Q: The target is a GIY-YIG nuclease family protein from Bacteroidota.

Target sequence: MESPEYYIYLIESEASGIWYVGLSQNPEERLLQHNKGKSKFTSGHIPWKLLYTEKAGSIGAARKLEKYYKTSSGKRKLKKKLGR

Starting nanobody: EVQLVESGGGVVQPGGSLRLSCAASGFAVSNAILYWYRQAAGIERELIASIALSGITDYVDSVKGRFTISRDNSENTMYLQMNSLRAEDTGLYYCTASRVIIEDPETIIFRTYWGQGTLVTVSS

Computed backbone of the complex, before any changes:
Amino acid sequence: MESPEYYIYLIESEASGIWYVGLSQNPEERLLQHNKGKSKFTSGHIPWKLLYTEKAGSIGAARKLEKYYKTSSGKRKLKKKLGR
Amino acid sequence: EVQLVESGGGVVQPGGSLRLSCAASGFAVSNAILYWYRQAAGIERELIASIALSGITDYVDSVKGRFTISRDNSENTMYLQMNSLRAEDTGLYYCTASRVIIEDPETIIFRTYWGQGTLVTVSS
Repeated sequence: MESPEYYIYLIESEASGIWYVGLSQNPEERLLQHNKGKSKFTSGHIPWKLLYTEKAGSIGAARKLEKYYKTSSGKRKLKKKLGR
Repeated sequence: EVQLVESGGGVVQPGGSLRLSCAASGFAVSNAILYWYRQAAGIERELIASIALSGITDYVDSVKGRFTISRDNSENTMYLQMNSLRAEDTGLYYCTASRVIIEDPETIIFRTYWGQGTLVTVSS
């Protein structure tokens, strides 16, 4: 039986332009939750748009990648991938 | 060039219905996450309905059972059927697409486009 698949996702606030990096088995569903105000941090910056998803595999791999993309070096890599 | 053009807005009485259309050009609606947002005066834009890449739809509680989002891939158009309209539904309605720009086995990059908006007024 295959393990659950986790993704890293990157969202950007239309209101403030800030970035939020998260992990989820379903980034599209998680984006909807953010835009419904279901998370304290992101509820102050709605609406959000999805910029990027990356398949990360296991929860452990996803947590490691999430931590990386939350660093300044990780954000710089994301900007390069997005042509920013 | 990518464009999203809304139509179908207007003035309607409480309890009435409207169908909004969002015609897309420059990409296939089947290859995007599709949304409807609305904005009442003095309020941040609110996501109200979505269609995932998989085709699964979702709604905020305030419109569930009254609004239906759909798409027609052959017409490259998405719709919002709005029934049982209330005064609080008054606002500017935007269609939005997060178009897949790059897709490979491991990553997807999106670019989001917004329509100009179509005005819905529910007069009391």

A: All structures and outcomes here are computed predictions, and none has been tested by experiment.

Q: With each chain numbered sequentially, what does I109Y do in the nanobody's CDR3?

A: The modelled interface deteriorates sharply, so the starting design remains the reference, the best so far and the basis for the next substitution. Ile109 rests against the target's Tyr52, Lys81 and Leu82, where a strand meets a helix. The tyrosine variant cannot be placed reliably, perhaps because its ring is too bulky for that spot.

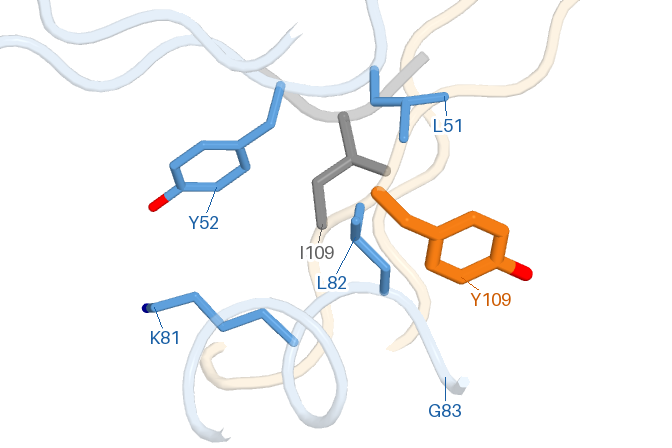
I109Y laid onto the earlier pose near target Tyr52, Lys81 and Leu82, with the old side chain gray, the new one orange and target residues blue. The close-ups each come from a single predicted structure, whose polar contacts are dashed; a bond that most other predictions lack is treated as absent in the text.

Q: And I109R at the same position?

A: This is also predicted to be severely damaging, and Ile109 stays. No dependable binding arrangement emerges. Since both tyrosine and arginine fare badly, the site probably suits a compact, nonpolar side chain.

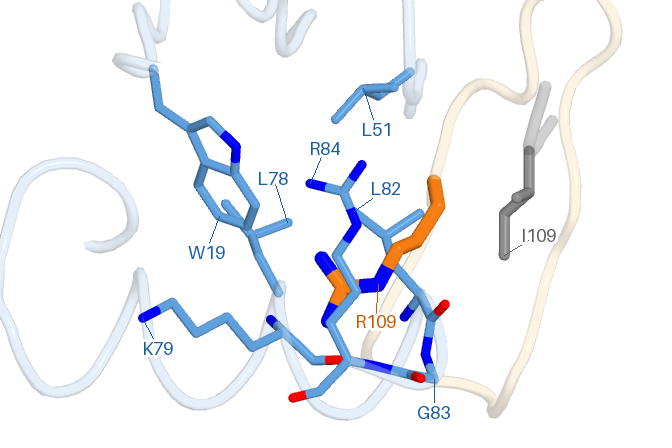
I109R laid onto the earlier pose, with target residues including Leu51, Leu78 and Leu82.

Q: What about T112H, further along CDR3?

A: The modelled interface improves, and this variant becomes the reference. Threonine and histidine both lie against the target's Lys49, so the contacts alone do not explain the gain. The flat histidine ring may cover the lysine's long carbon chain better.

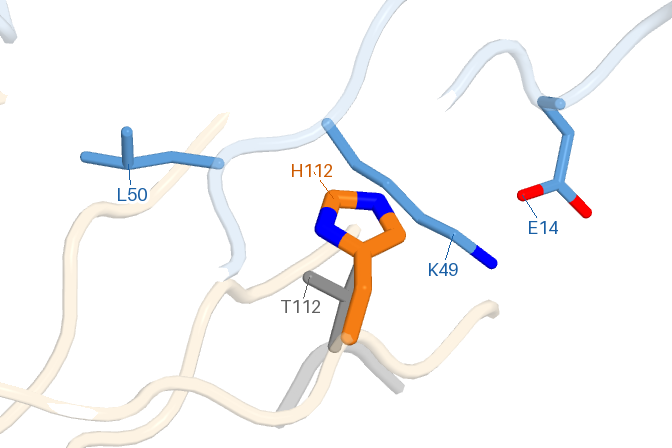
T112H with target Glu14, Lys49 and Leu50.

Q: How does L53R in CDR2 fare?

A: It is predicted to be highly advantageous and joins His112 in the reference. Leu53 touches the target's Glu28 and hydrogen-bonds to it through the backbone. Arginine keeps both interactions and adds a salt bridge, a likely source of the gain because leucine cannot answer that negative charge. Further contacts appear nearby: binder Ile33 with target Leu31, binder Ile56 with target Glu29, and binder Asp58 with target Lys36.

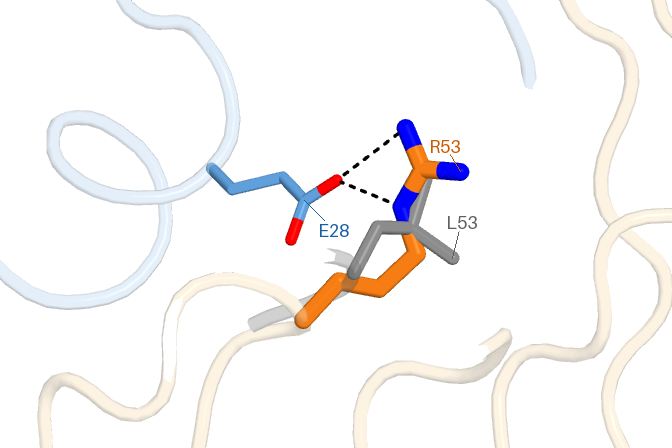
L53R beside target Glu28.

Q: What happens with I108L in CDR3?

A: The modelled interface is essentially unchanged, and the reference keeps Ile108. Either residue makes a backbone-to-backbone hydrogen bond with the target's Thr53, which should depend little on side-chain branching. A new contact between binder Ser50 and target Leu32 brings no evident benefit.

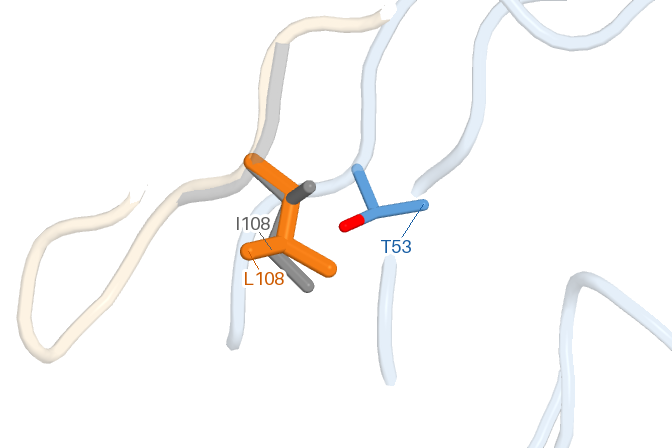
I108L beside target Thr53.

Q: What does A52I do in CDR2?

A: It improves the modelled interface and is carried forward with Arg53 and His112. Alanine hardly reaches the target's Glu28 and Leu32, whereas isoleucine sits against both and against Glu29. The larger nonpolar side chain plausibly fills a gap along this helix, outweighing a lost contact between binder Tyr35 and target Leu31.

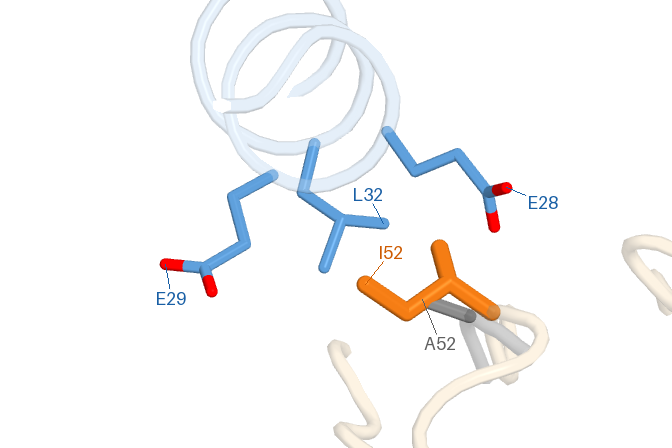
A52I with target Glu28, Glu29 and Leu32.

Q: With those glutamates nearby, how does I52K compare?

A: The substitution is predicted to be very damaging, so Ile52 remains. In place of isoleucine's fit against target Glu28, Glu29 and Leu32, there is no trustworthy arrangement to inspect. A reasonable inference is that this position needs nonpolar packing, and that neighboring acids do not make up for burying a charge.

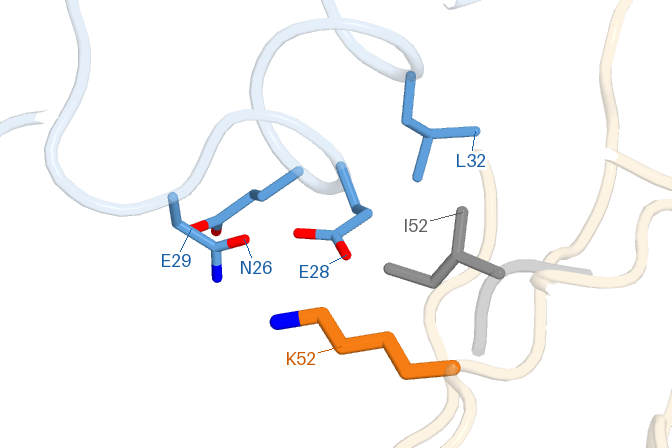
I52K with target Asn26, Glu28, Glu29 and Leu32.

Q: And I52L?

A: Leucine is predicted to be tolerated, though the reference stays as it is. It meets the same target residues, Glu28, Glu29 and Leu32, while binder Tyr59 gains a backbone hydrogen bond to target Lys36. Size and hydrophobicity seem to matter more here than exact shape.

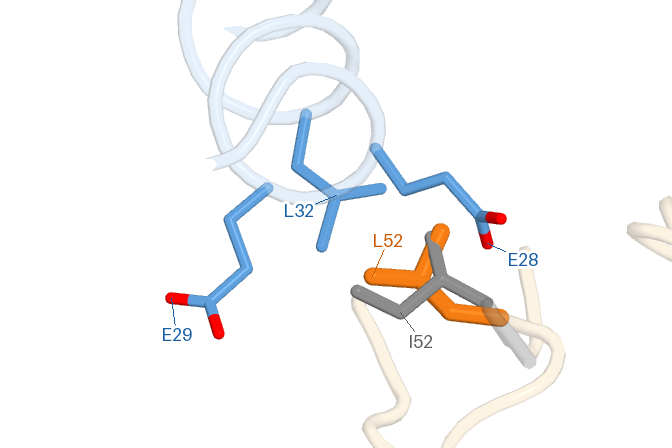
I52L with target Glu28, Glu29 and Leu32.

Q: In CDR1, what comes of I33L?

A: The modelled interface holds steady, and Ile33 is retained. Isoleucine touches the target's Glu28, Leu31 and Leu50, and leucine keeps all but Leu31. Binder Tyr35 picks up that contact, which may compensate.

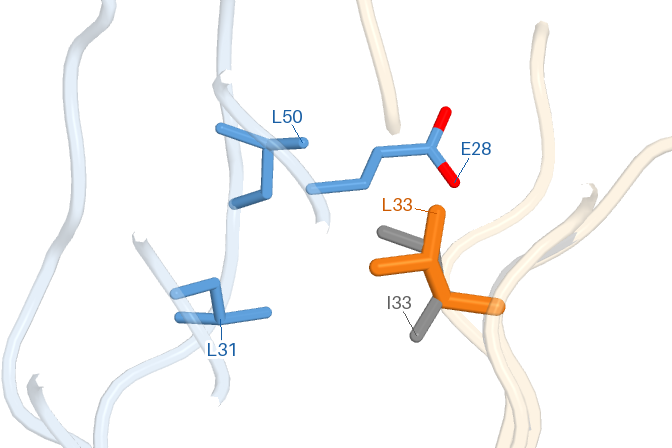
I33L with target Glu28, Leu31 and Leu50.

Q: What about changing that tyrosine, with Y35M?

A: This round leaves the modelled interface about level, and the substitution is not kept. Tyr35 only skims the target's Leu31, Trp48, Lys49 and Leu50, and methionine is similarly loose near Leu31, Asn35 and Trp48. Neither appears to contribute much.

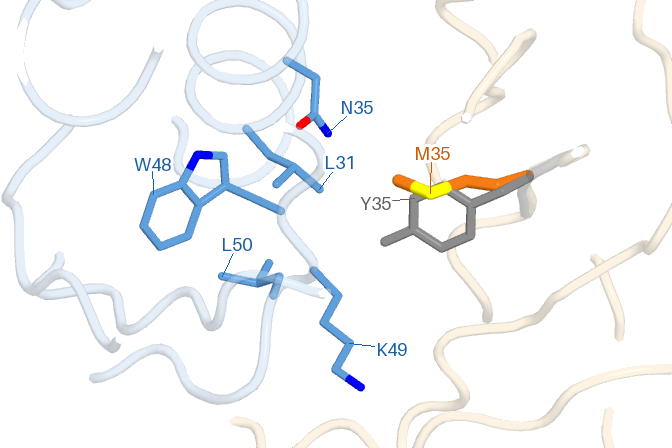
Y35M with target Leu31, Asn35, Trp48, Lys49 and Leu50.

Q: How does E106Y in CDR3 turn out?

A: It is predicted to be tolerated without real gain, so Glu106 stays. The main-chain hydrogen bond with target Lys55 persists, and tyrosine also leans on that residue. Elsewhere, binder Tyr35 reaches target Leu31, and target Lys36 gains a backbone hydrogen bond from binder Tyr59 and a salt bridge with binder Asp61. Why these additions bring no advantage is unclear.

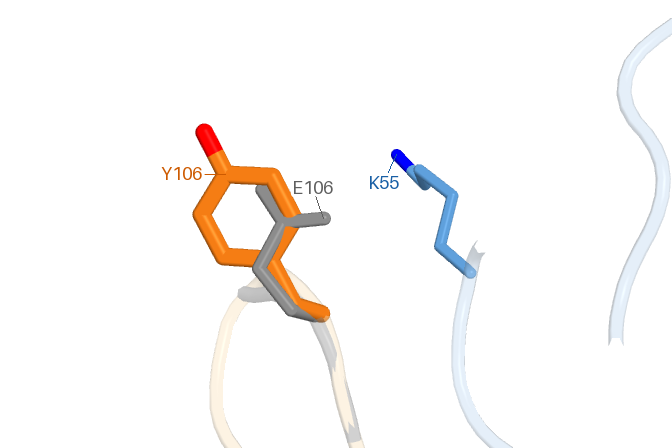
E106Y beside target Lys55.

Q: What does I108L do now that the reference carries Ile52?

A: Again the modelled interface scarcely changes, and Ile108 is kept. The backbone hydrogen bond with target Thr53 is present before and after, just as it is with alanine at binder position 52.

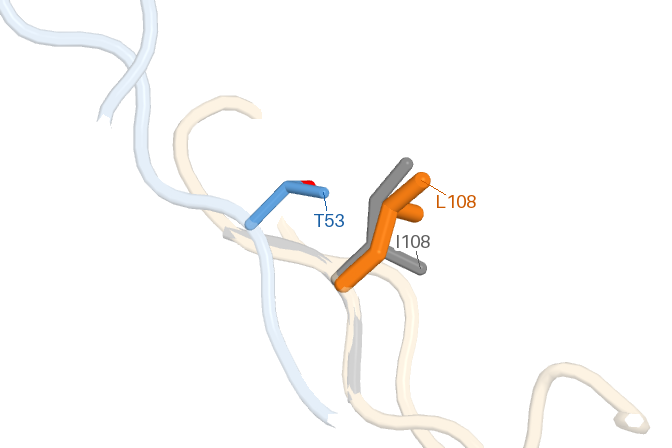
I108L with target Thr53.

Q: Back in CDR1, what is the effect of I33Y?

A: The modelled interface deteriorates greatly, and the reference is unchanged. Tyrosine keeps isoleucine's contacts with target Glu28 and Leu31 but loses Leu50. The tolerated leucine retains Leu50, so that contact may matter, or the aromatic ring may simply fit poorly between helix and strand.

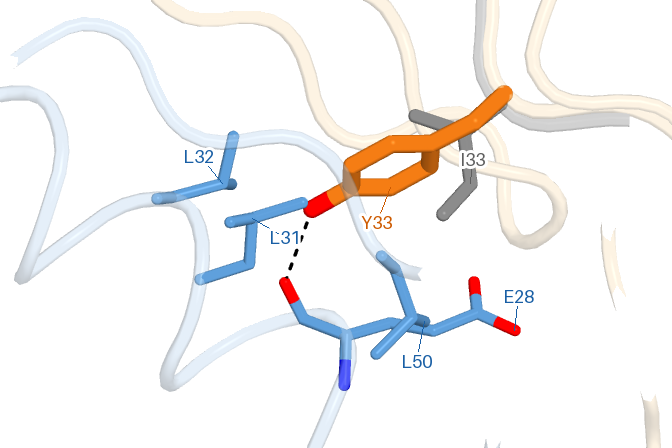
I33Y with target Glu28, Leu31, Leu32 and Leu50.

Q: And S50T in CDR2?

A: Threonine is predicted to be tolerated, but it is not adopted. Serine only grazes the target's Leu32, while threonine, with its extra methyl group, makes fuller contact. That addition is apparently too small to matter.

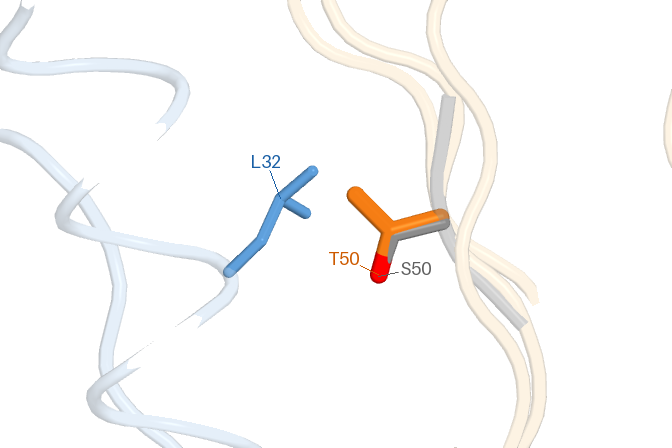
S50T beside target Leu32.

Q: How does I108V compare with the reference?

A: The modelled interface is much the same, so Ile108 remains. The smaller valine preserves the backbone hydrogen bond to target Thr53. Isoleucine, leucine and valine all behave alike, suggesting that this position works mainly through its main chain.

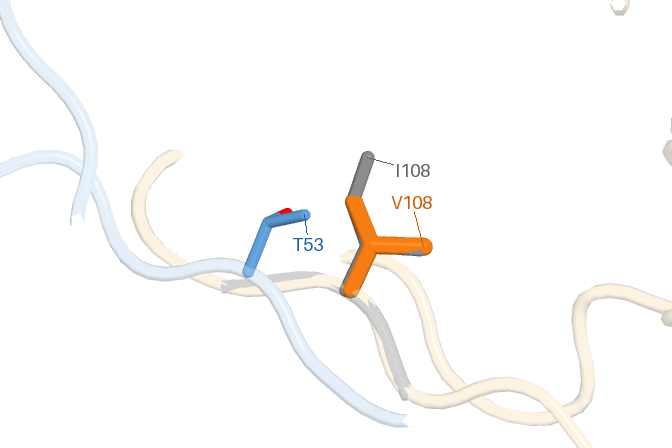
I108V beside target Thr53.

Q: What follows from R53Y in CDR2?

A: It is predicted to be strongly damaging, and Arg53 stays. Arginine engages target Glu28 through packing, a backbone hydrogen bond and a salt bridge, whereas the tyrosine variant has no reliable placement. Losing the charge probably contributes. However, the uncharged leucine does sit against Glu28 in the starting design, so the rigid ring may also be at fault.

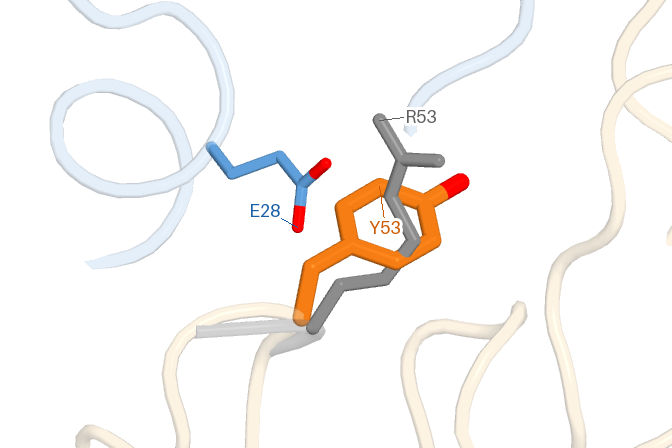
R53Y laid onto the earlier pose beside target Glu28.

Q: What about T107R in CDR3?

A: The modelled interface neither improves nor deteriorates appreciably, and Thr107 is retained. Threonine touches the target's Tyr52 and Glu54, while arginine keeps only Tyr52. No salt bridge forms with Glu54, a reminder that nearby opposite charges do not necessarily pair.

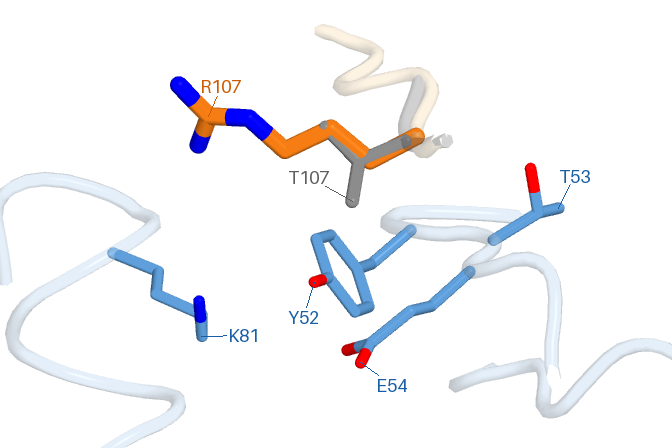
T107R with target Tyr52, Thr53, Glu54 and Lys81.

Q: Which design ranks best overall?

A: The one carrying A52I+L53R+T112H. Its interface is confidently modelled and predicted to be far better than that of the starting nanobody.

Final sequence: EVQLVESGGGVVQPGGSLRLSCAASGFAVSNAILYWYRQAAGIERELIASIIRSGITDYVDSVKGRFTISRDNSENTMYLQMNSLRAEDTGLYYCTASRVIIEDPETIIFRHYWGQGTLVTVSS

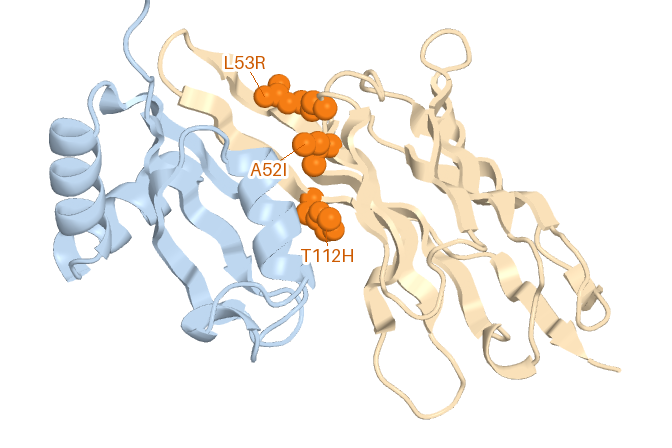
The whole final complex, with the target pale blue, the binder pale orange and the side chains that differ from the start as orange spheres.

Q: What does this target want from a binder?

A: Along the target's helical stretch from Glu28 to Lys36, the predictions favor matched charges around a nonpolar center. Binder Arg53 pairs with target Glu28, binder Asp58 pairs with target Lys36, and isoleucine or leucine at binder position 52 covers target Leu32. Binder position 33 likewise suits isoleucine or leucine, reaching target Leu50.

Along the target's strand, they favor a CDR3 that pairs backbone to backbone, with binder positions 106, 108 and 110 bonding to target Lys55, Thr53 and Leu51. Binder Ile109 is preferred against target Tyr52 and Leu82, and histidine is preferred over threonine at 112, against target Lys49. The binder's Asp58 and Phe110, and its framework contacts Tyr37, Leu47 and Trp114, are never varied, so their side-chain preferences remain open.

Binder positions 35, 50, 106, 107 and 108 accept the substitutions tried, without predicted benefit. The predictions argue against tyrosine at 33, 53 or 109, and against a long, positively charged side chain at 52 or 109.